A glutamate flanked by histidines and a small nonpolar patch marks the middle of the site on our target, a bacterial hemerythrin-like domain-containing protein. The surface around it is largely helical and rich in acidic side chains. Every structure and outcome here comes from computation, and none from a binding experiment.

The target sequence: MSDYTIPRPVSGDVVELILDDHRLFEALMRDLRDSSADRAAARSAFASVLIAHGEAEEEKVYPRLRRKDAIDAHEAEHGEEEHAEINQALLDLLECAGTDTQKFDDAVEAMNEVLQHHLTEEELTILNPAREDVSEQDRRDLGAAFLEVRGRHLDEGVTVDTVRALVEEAREDGLLDDEG

The starting binder: SRREAKRKRYKKMLRKLAERMEYKEKKMEEYRKEGSSNAKRKLKRVQEEYAFMKAVYQMYQRKLAAL

Predicted complex (target, then binder):
């Protein structure tokens, strides 16, 4: 029986908290690519933490980093576009009826591509400026705000309908290409 | 088809990376013109970001060509 307990830190530097989640995403992705793992359970845990993380970043992290002049509007909007692409790939993954199919494997690989690109780019273009240009105290305050929103979304849970609604909203806002 | 899906994804990534690289080029130009110590620090950071994006762009060019 697989047990994917999602960590609930109580405090921390927002940069370190986000990096910890990035490592968690990579670990869950490894299980999604592993046919011997409980991939349905891994998919559920992955969806829950991925949505909670992205929503917390968009609600608290990106706006505060903009106000602190650590990132500009272009970087924040790009992060939101990357989250929209990730959410589309997540929706495709959640819509797979089973995990032992080529369709599932293809959806996992498509997710891995957009995820790895986003994680690496965010660490360079958002987290580095946050580390260099935002005080340690402000990063800890932002960590608390991030964890509050992340925890709320983890408590609410995620369904296919939740993710579909997010993708539809992103498309209406112009964050997704018609091709995607 | 799986090939068509990959081609669509790779072309999309190339388009997005090109837009990001163009933006970073503009930022590098701005920091070079400013010339302050803070601008030089930010220039070095953006140069690293640009190098990453260029490497990924070239990788996707190779992936697309191999389809």
């Amino acid at each position: 029986m697989s047990d994917y307990t999602i960590p609930r830190p109580v405090s921390g530097d927002v940069v370190e908290l986000i990096l910890d989640d990035h490592r968690l995403f990579e670990a869950l992705m490894r299980d999604l690519r592993d046919s011997s793992a409980d991939r349905a359970a891994a998919r559920s845990a992955f969806a829950s933490v991925l949505i909670a993380h992205g929503e917390a970043e968009e609600e608290k992290v990106y706006p505060r980093l903009r106000r602190k002049d650590a990132i500009d509007a272009h970087e924040a909007e790009h992060g939101e576009e990357e989250h929209a692409e990730i959410n589309q790939a997540l929706l495709d993954l959640l819509e797979c009826a089973g995990t032992d199919t080529q369709k599932f494997d293809d959806a996992v690989e498509a997710m891995n591509e957009v995820l790895q690109h986003h994680l690496t780019e965010e660490e360079l273009t958002i987290l580095n400026p946050a580390r260099e240009d935002v005080s340690e105290q402000d990063r800890r305050d932002l960590g608390a705000a991030f964890l509050e929103v992340r925890g709320r979304h983890l408590d609410e849970g995620v369904t296919v309908d939740t993710v579909r609604a997010l993708v539809e909203e992103a498309r209406e806002d112009g964050l997704l290409d018609d091709e995607g | 088809s799986r090939r068509e899906a990959k081609r669509k994804r790779y072309k999309k990534m190339l388009r997005k990376l090109a837009e990001r690289m163009e933006y970073k080029e503009k930022k590098m130009e701005e920091y070079r013109k400013e010339g302050s110590s803070n601008a030089k620090r930010k220039l070095k950071r953006v140069q690293e970001e640009y190098a990453f994006m260029k490497a990924v762009y070239q990788m996707y060019q190779r992936k697309l060509a191999a389809l």

That glutamate is the target's E121. The binder lays two helices across the site: the first carries R20, which reaches E121, and the second carries F52, which rests against it. Binder positions run up to 67 and all the target residues discussed have higher numbers, so the number tells you the chain. Each mutant is compared with the parent sequence, meaning the best design so far.

R20F+Y23E is predicted to diminish binding sharply. In the parent sequence, R20 forms salt bridges with the target's E75 and E121 and a hydrogen bond with H74. Phenylalanine fills that space but offers neither charge nor hydrogen bonds. One turn along the first helix, E23 gains a hydrogen bond to H74 but gives up the tyrosine's bond to D72. Either substitution could be costly on such an acidic surface.

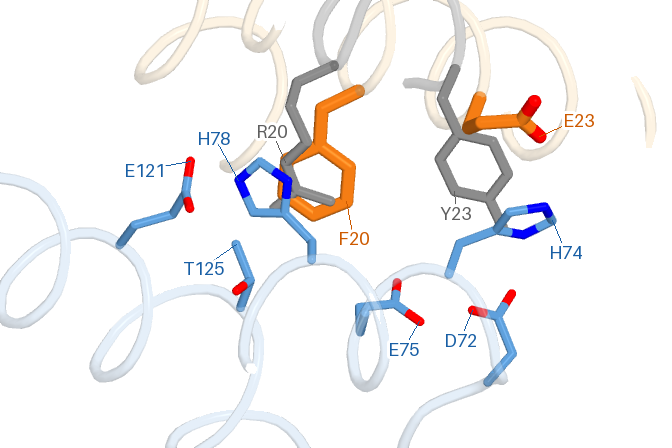
R20F+Y23E near target D72, H74, E75, H78 and E121, with old side chains in gray, new ones in orange and target residues in blue. The close-ups each come from a single predicted structure, whose polar contacts are dashed; the text goes by what most predictions agree on, which may be fewer bonds.

With K24N+F52M, predicted binding is weaker. Neutral, shorter N24 loses the lysine's salt bridge to the target's E75. On the second helix, methionine keeps the phenylalanine's contacts with E121 and L124 but no longer covers T120. The binder's R20 also loses its hydrogen bond to H74, so there are several plausible causes.

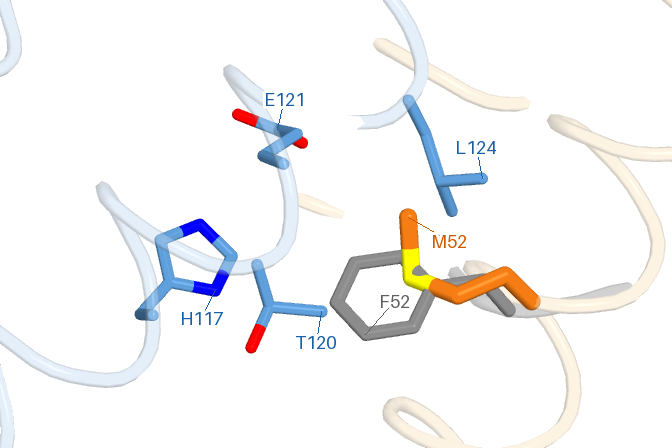
F52M beside target H117, T120, E121 and L124.

R20E+K27M leaves predicted affinity about the same. That is surprising, since the charge reversal removes the salt bridges at position 20 and puts an acid near the target's E121. However, E20 hydrogen-bonds to H74 and H78, which may compensate. Position 27 only grazes the target as either lysine or methionine.

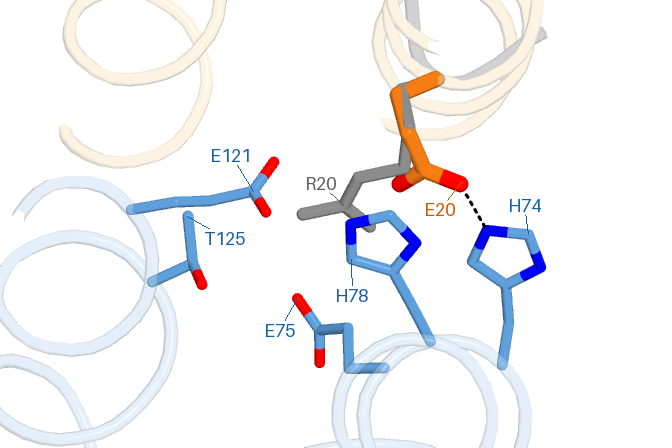
R20E among target H74, E75, H78 and E121.

Y23T+K27S is computed to be highly unfavorable. Threonine still touches the target's H74, but its short side chain does not reproduce the tyrosine's hydrogen bond to D72. S27 loses what was only a glancing contact, and R20's bond to H74 disappears as well. Both mutants that replace Y23 have fared very poorly, which suggests that its long reach matters.

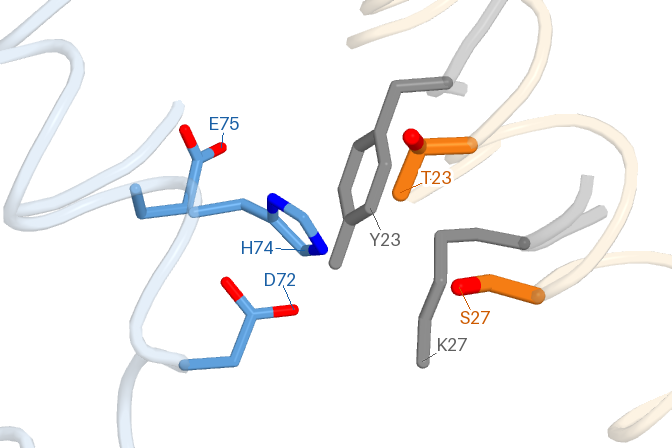
Y23T+K27S facing target D72, H74 and E75.

For R20Q+E49Q, predicted binding is essentially unchanged. Q20 trades the arginine's salt bridges and its bond to H74 for a hydrogen bond to the target's H78. On the second helix, Q49 removes a negative charge near E75 and bonds to the backbone of L124. Gains and losses may cancel, or position 20 may simply accept a polar group that can engage a histidine.

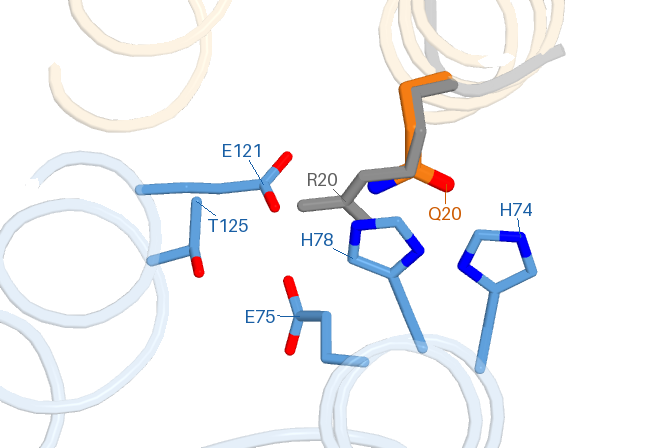
R20Q near target H74, E75, H78 and E121.

L17N+R41Y makes no appreciable difference to predicted affinity. Position 17 just brushes the target's H117 before and after. Y41 replaces the arginine's salt bridges to E132 and D133 with hydrogen bonds to the same acids, while the binder's K16 picks up a salt bridge to E82. A neutral donor seems tolerable at 41, at least in this combination.

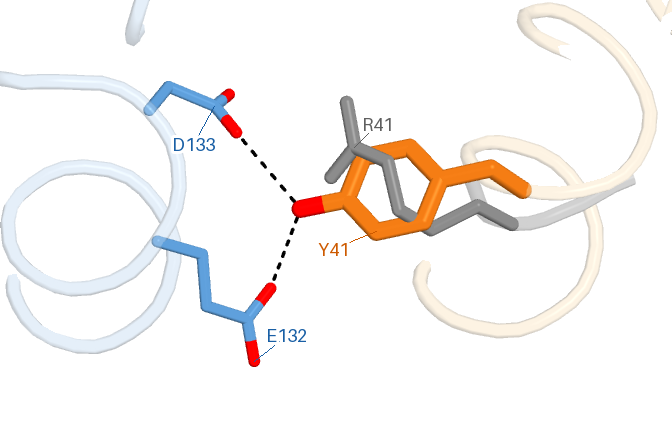
R41Y next to target E132 and D133.

Predicted affinity is lower for K27H+R45H. Histidine at 27 remains as marginal to the target's D72 as lysine was. The clearer change is on the second helix, where R45 lies against P129 and pairs with both E132 and D133. Shorter and mostly uncharged, H45 keeps only E132, through a hydrogen bond and packing, and this is the likelier source of the loss.

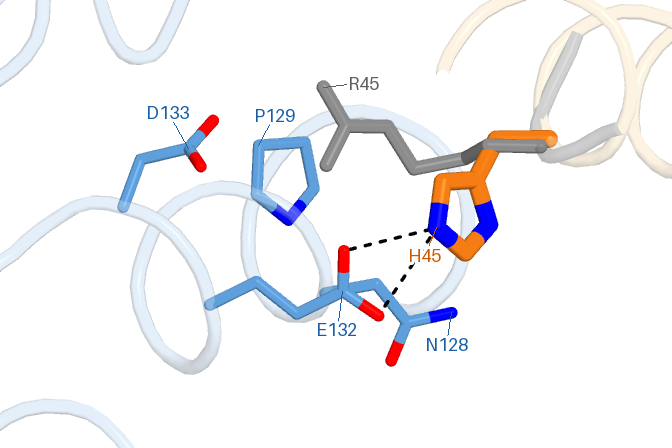
R45H near target P129, E132 and D133.

R20L+F52I is predicted to diminish binding. L20 touches the target's E121 but makes none of the arginine's polar interactions. I52 holds on to L124 alone, where the aromatic ring also covered T120 and E121. Elsewhere, the binder's M13 shifts from H117 to E113, and new salt bridges from K27 to D72 and from K42 to D69 apparently cannot make up for the thinner center.

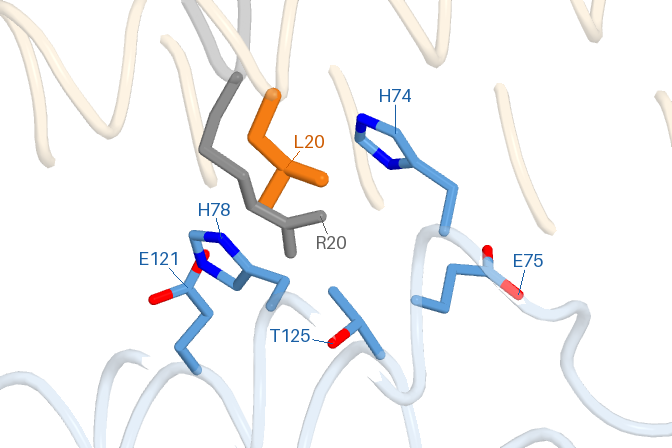
R20L among target H74, E75, H78 and E121.

Y10W+E19K is predicted to boost binding. Y10, on the first helix, hardly reaches the target's E113, whereas tryptophan hydrogen-bonds to it, presumably through the indole NH. Position 19 has no lasting contact in either form, but replacing an acid with a base may suit the negatively charged target at longer range. The binder's R2 also gains contact with Q102, and K16 pairs with E82. The credit cannot be divided, and both substitutions enter the parent sequence.

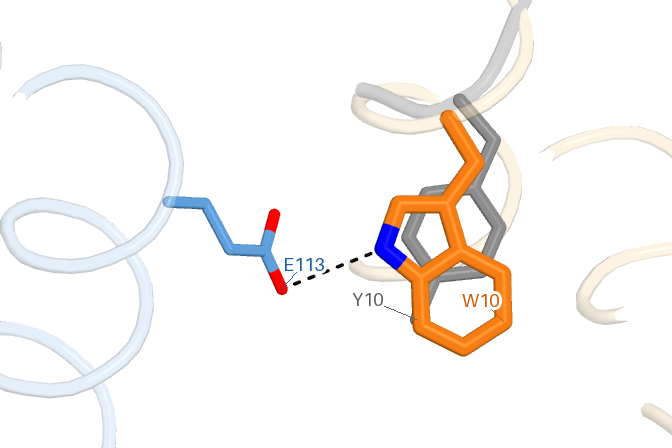
Y10W beside target E113.

K12R+K42L has little effect on predicted binding. K12 forms a salt bridge with the target's E85 and lies against D177, while arginine only skims them. L42 drops a faint contact with D133, and the binder's M53 loses touch with E121. The contacts do not explain why these losses cost so little.

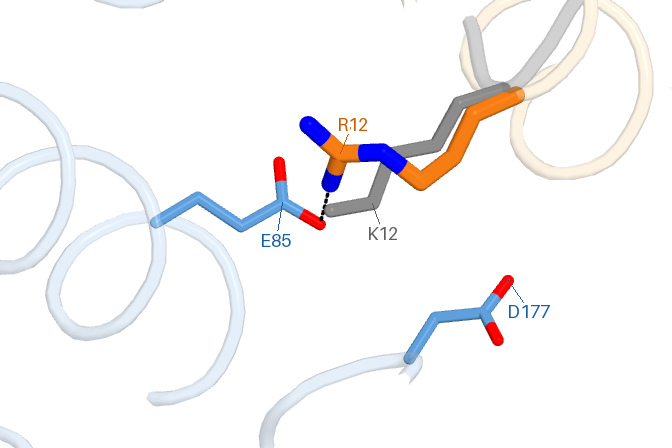
K12R near target E85 and D177.

Y23E+E49D is computed to be unfavorable. Once again the hydrogen bond from position 23 to the target's D72 is gone, and this time the glutamate scarcely meets H74. D49 keeps both the negative charge and the contact with T125. Although K27 gains a salt bridge to D72, the result adds to the case for tyrosine at 23.

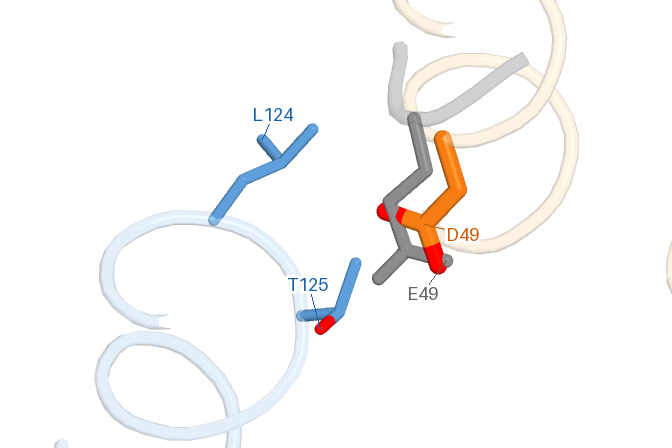
E49D next to target L124 and T125.

With F52W+M53Y, predicted binding is stronger. Tryptophan retains the phenylalanine's contacts with the target's T120, E121 and L124 and extends to H117. Next door, Y53 keeps the methionine's contact with E121, adds a hydrogen bond to it and reaches T125. The larger rings probably cover this patch more fully, consistent with the setbacks in mutants carrying methionine or isoleucine at 52. The pair is carried forward together, so the parent sequence now holds Y10W+E19K+F52W+M53Y.

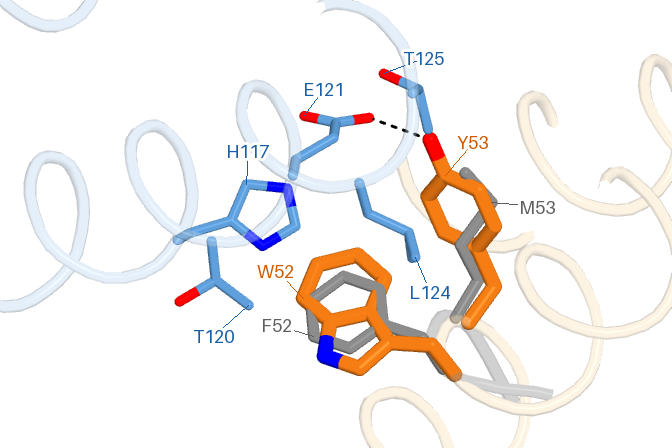
F52W+M53Y against target H117, T120, E121, L124 and T125.

W10F+V56T is computed to be roughly neutral. Phenylalanine cannot hydrogen-bond to the target's E113 as tryptophan does, but it still rests against that residue. T56 comes within light reach of H117, where valine has no stable contact. The bond from W10 therefore looks dispensable, a reason not to attribute the earlier gain to it alone.

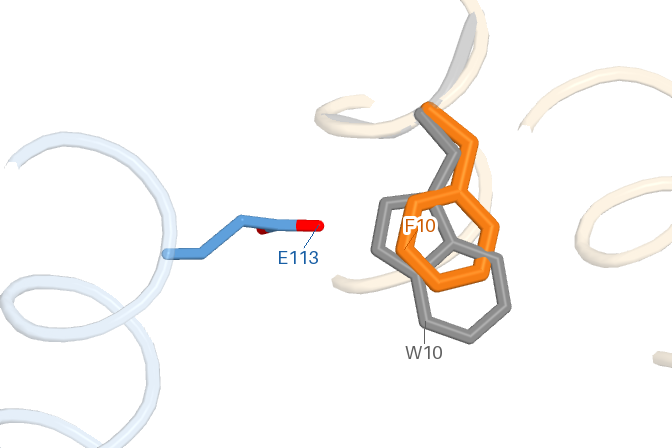
W10F beside target E113.

Predicted affinity holds level with E22K+E29A. Neither of these first-helix positions engages the target consistently, before or after. The mutant makes the binder more positive without any clear benefit, so net charge alone seems a poor guide, even against an acidic site.

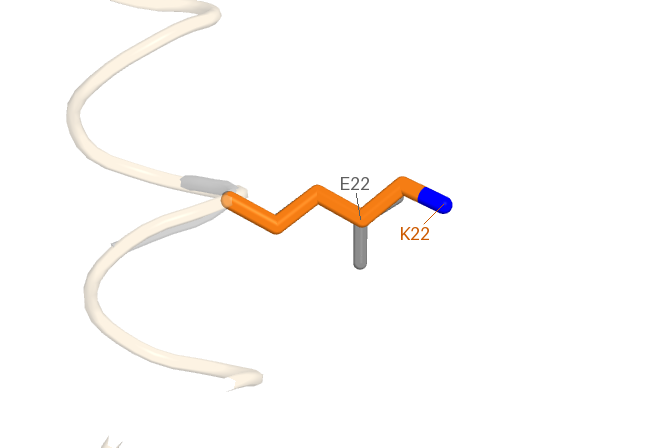
E22K, with no target residue close enough to be drawn.

For Y53R+V56L, predicted affinity is lower. Arginine forms a salt bridge with the target's E121, which sounds attractive, but it forfeits the tyrosine's packing against E121 and T125. L56 makes only slight contact with H117, and R20 regains its hydrogen bond to H74. The likely lesson is that a ring with a hydroxyl serves position 53 better than a charge, though the leucine could share the blame.

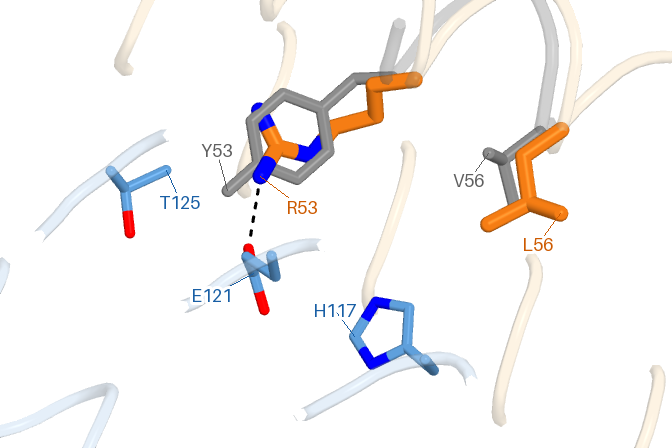
Y53R+V56L near target H117, E121 and T125.

R9Y+K12R yields about the same predicted binding as the parent sequence. Y9 gives up the arginine's salt bridge to the target's E113 and its contact with A110, settling against E113 and V114 instead. Here R12 preserves the salt bridge to E85 and also meets D177. New links from the binder's K16 to E85 and Y60 to E113 may help offset the lost charge pair.

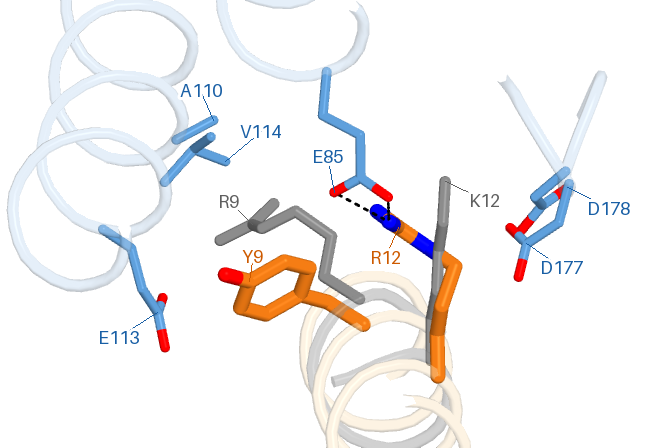
R9Y+K12R near target E85, A110, E113, V114 and D177.

R45K+V56T causes no real shift in predicted affinity. Lysine loses the arginine's contacts with the target's P129 and D133 but keeps the salt bridge to E132. Position 56 stays clear of the target. Set beside the histidine mutant, this suggests that a positive charge reaching E132 is the important feature of position 45.

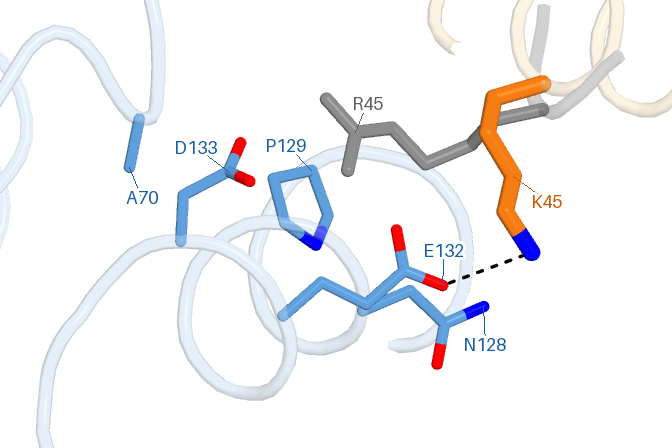
R45K near target P129, E132 and D133.

K16Y+R45F is predicted to diminish binding. Y16 exchanges the lysine's salt bridge to the target's E82 for a hydrogen bond to E85 and contact with D177. F45 leans on E132 but cannot pair with it or with D133. Both substitutions remove a positive charge facing acids, so either may contribute, and the outcome fits the apparent preference for a base at 45.

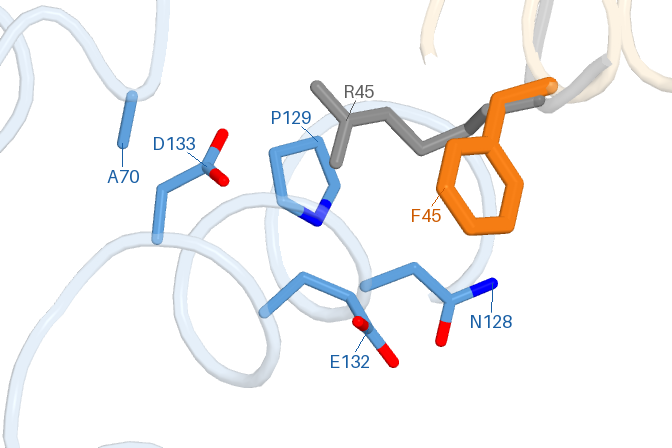
R45F near target P129, E132 and D133.

The best design overall is the starting binder with Y10W+E19K+F52W+M53Y. Its predicted binding is stronger than that of the start, and its interface is modelled with confidence.

The final sequence: SRREAKRKRWKKMLRKLAKRMEYKEKKMEEYRKEGSSNAKRKLKRVQEEYAWYKAVYQMYQRKLAAL

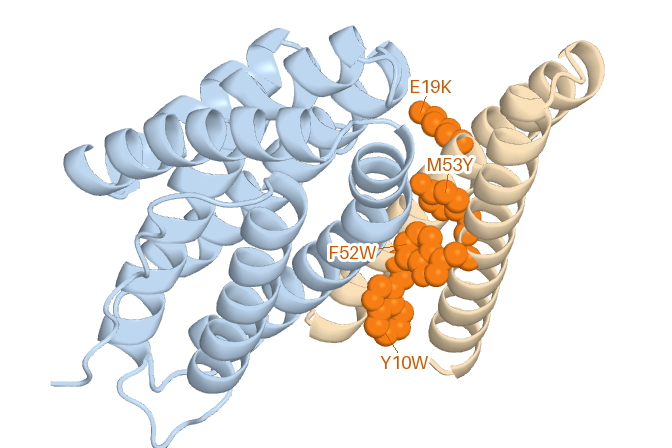
The whole final complex, with the target in pale blue, the binder in pale orange and the side chains that differ from the start as orange spheres.

Because substitutions were tested in pairs, the preferences at individual positions remain inferences. The predictions favor large aromatic side chains at the center: W52 across the target's H117, T120, E121 and L124, and Y53 hydrogen-bonded to E121 and resting on T125. They also favor keeping Y23, which spans D72 and H74. Position 20 appears to want a polar side chain able to bond with H74 or H78, whether arginine, glutamine or glutamate.

Around that center, the predictions favor arginine or lysine at 45 to pair with the target's E132. The binder's R2, R9, K12, K16, K24, K27 and R41 supply further salt bridges, although tyrosine is tolerated at 9 and 41, and methionine at 27. Tryptophan or phenylalanine at 10 suits E113, with lysine retained at 19.

The changes to avoid, on these predictions, are replacing Y23, placing a hydrophobic residue at 20, shrinking 52 to a nonaromatic side chain, trading the ring at 53 for arginine and removing the charge at 45. Acidic as this target is, positive charge seems most useful where it meets a specific partner without displacing good packing.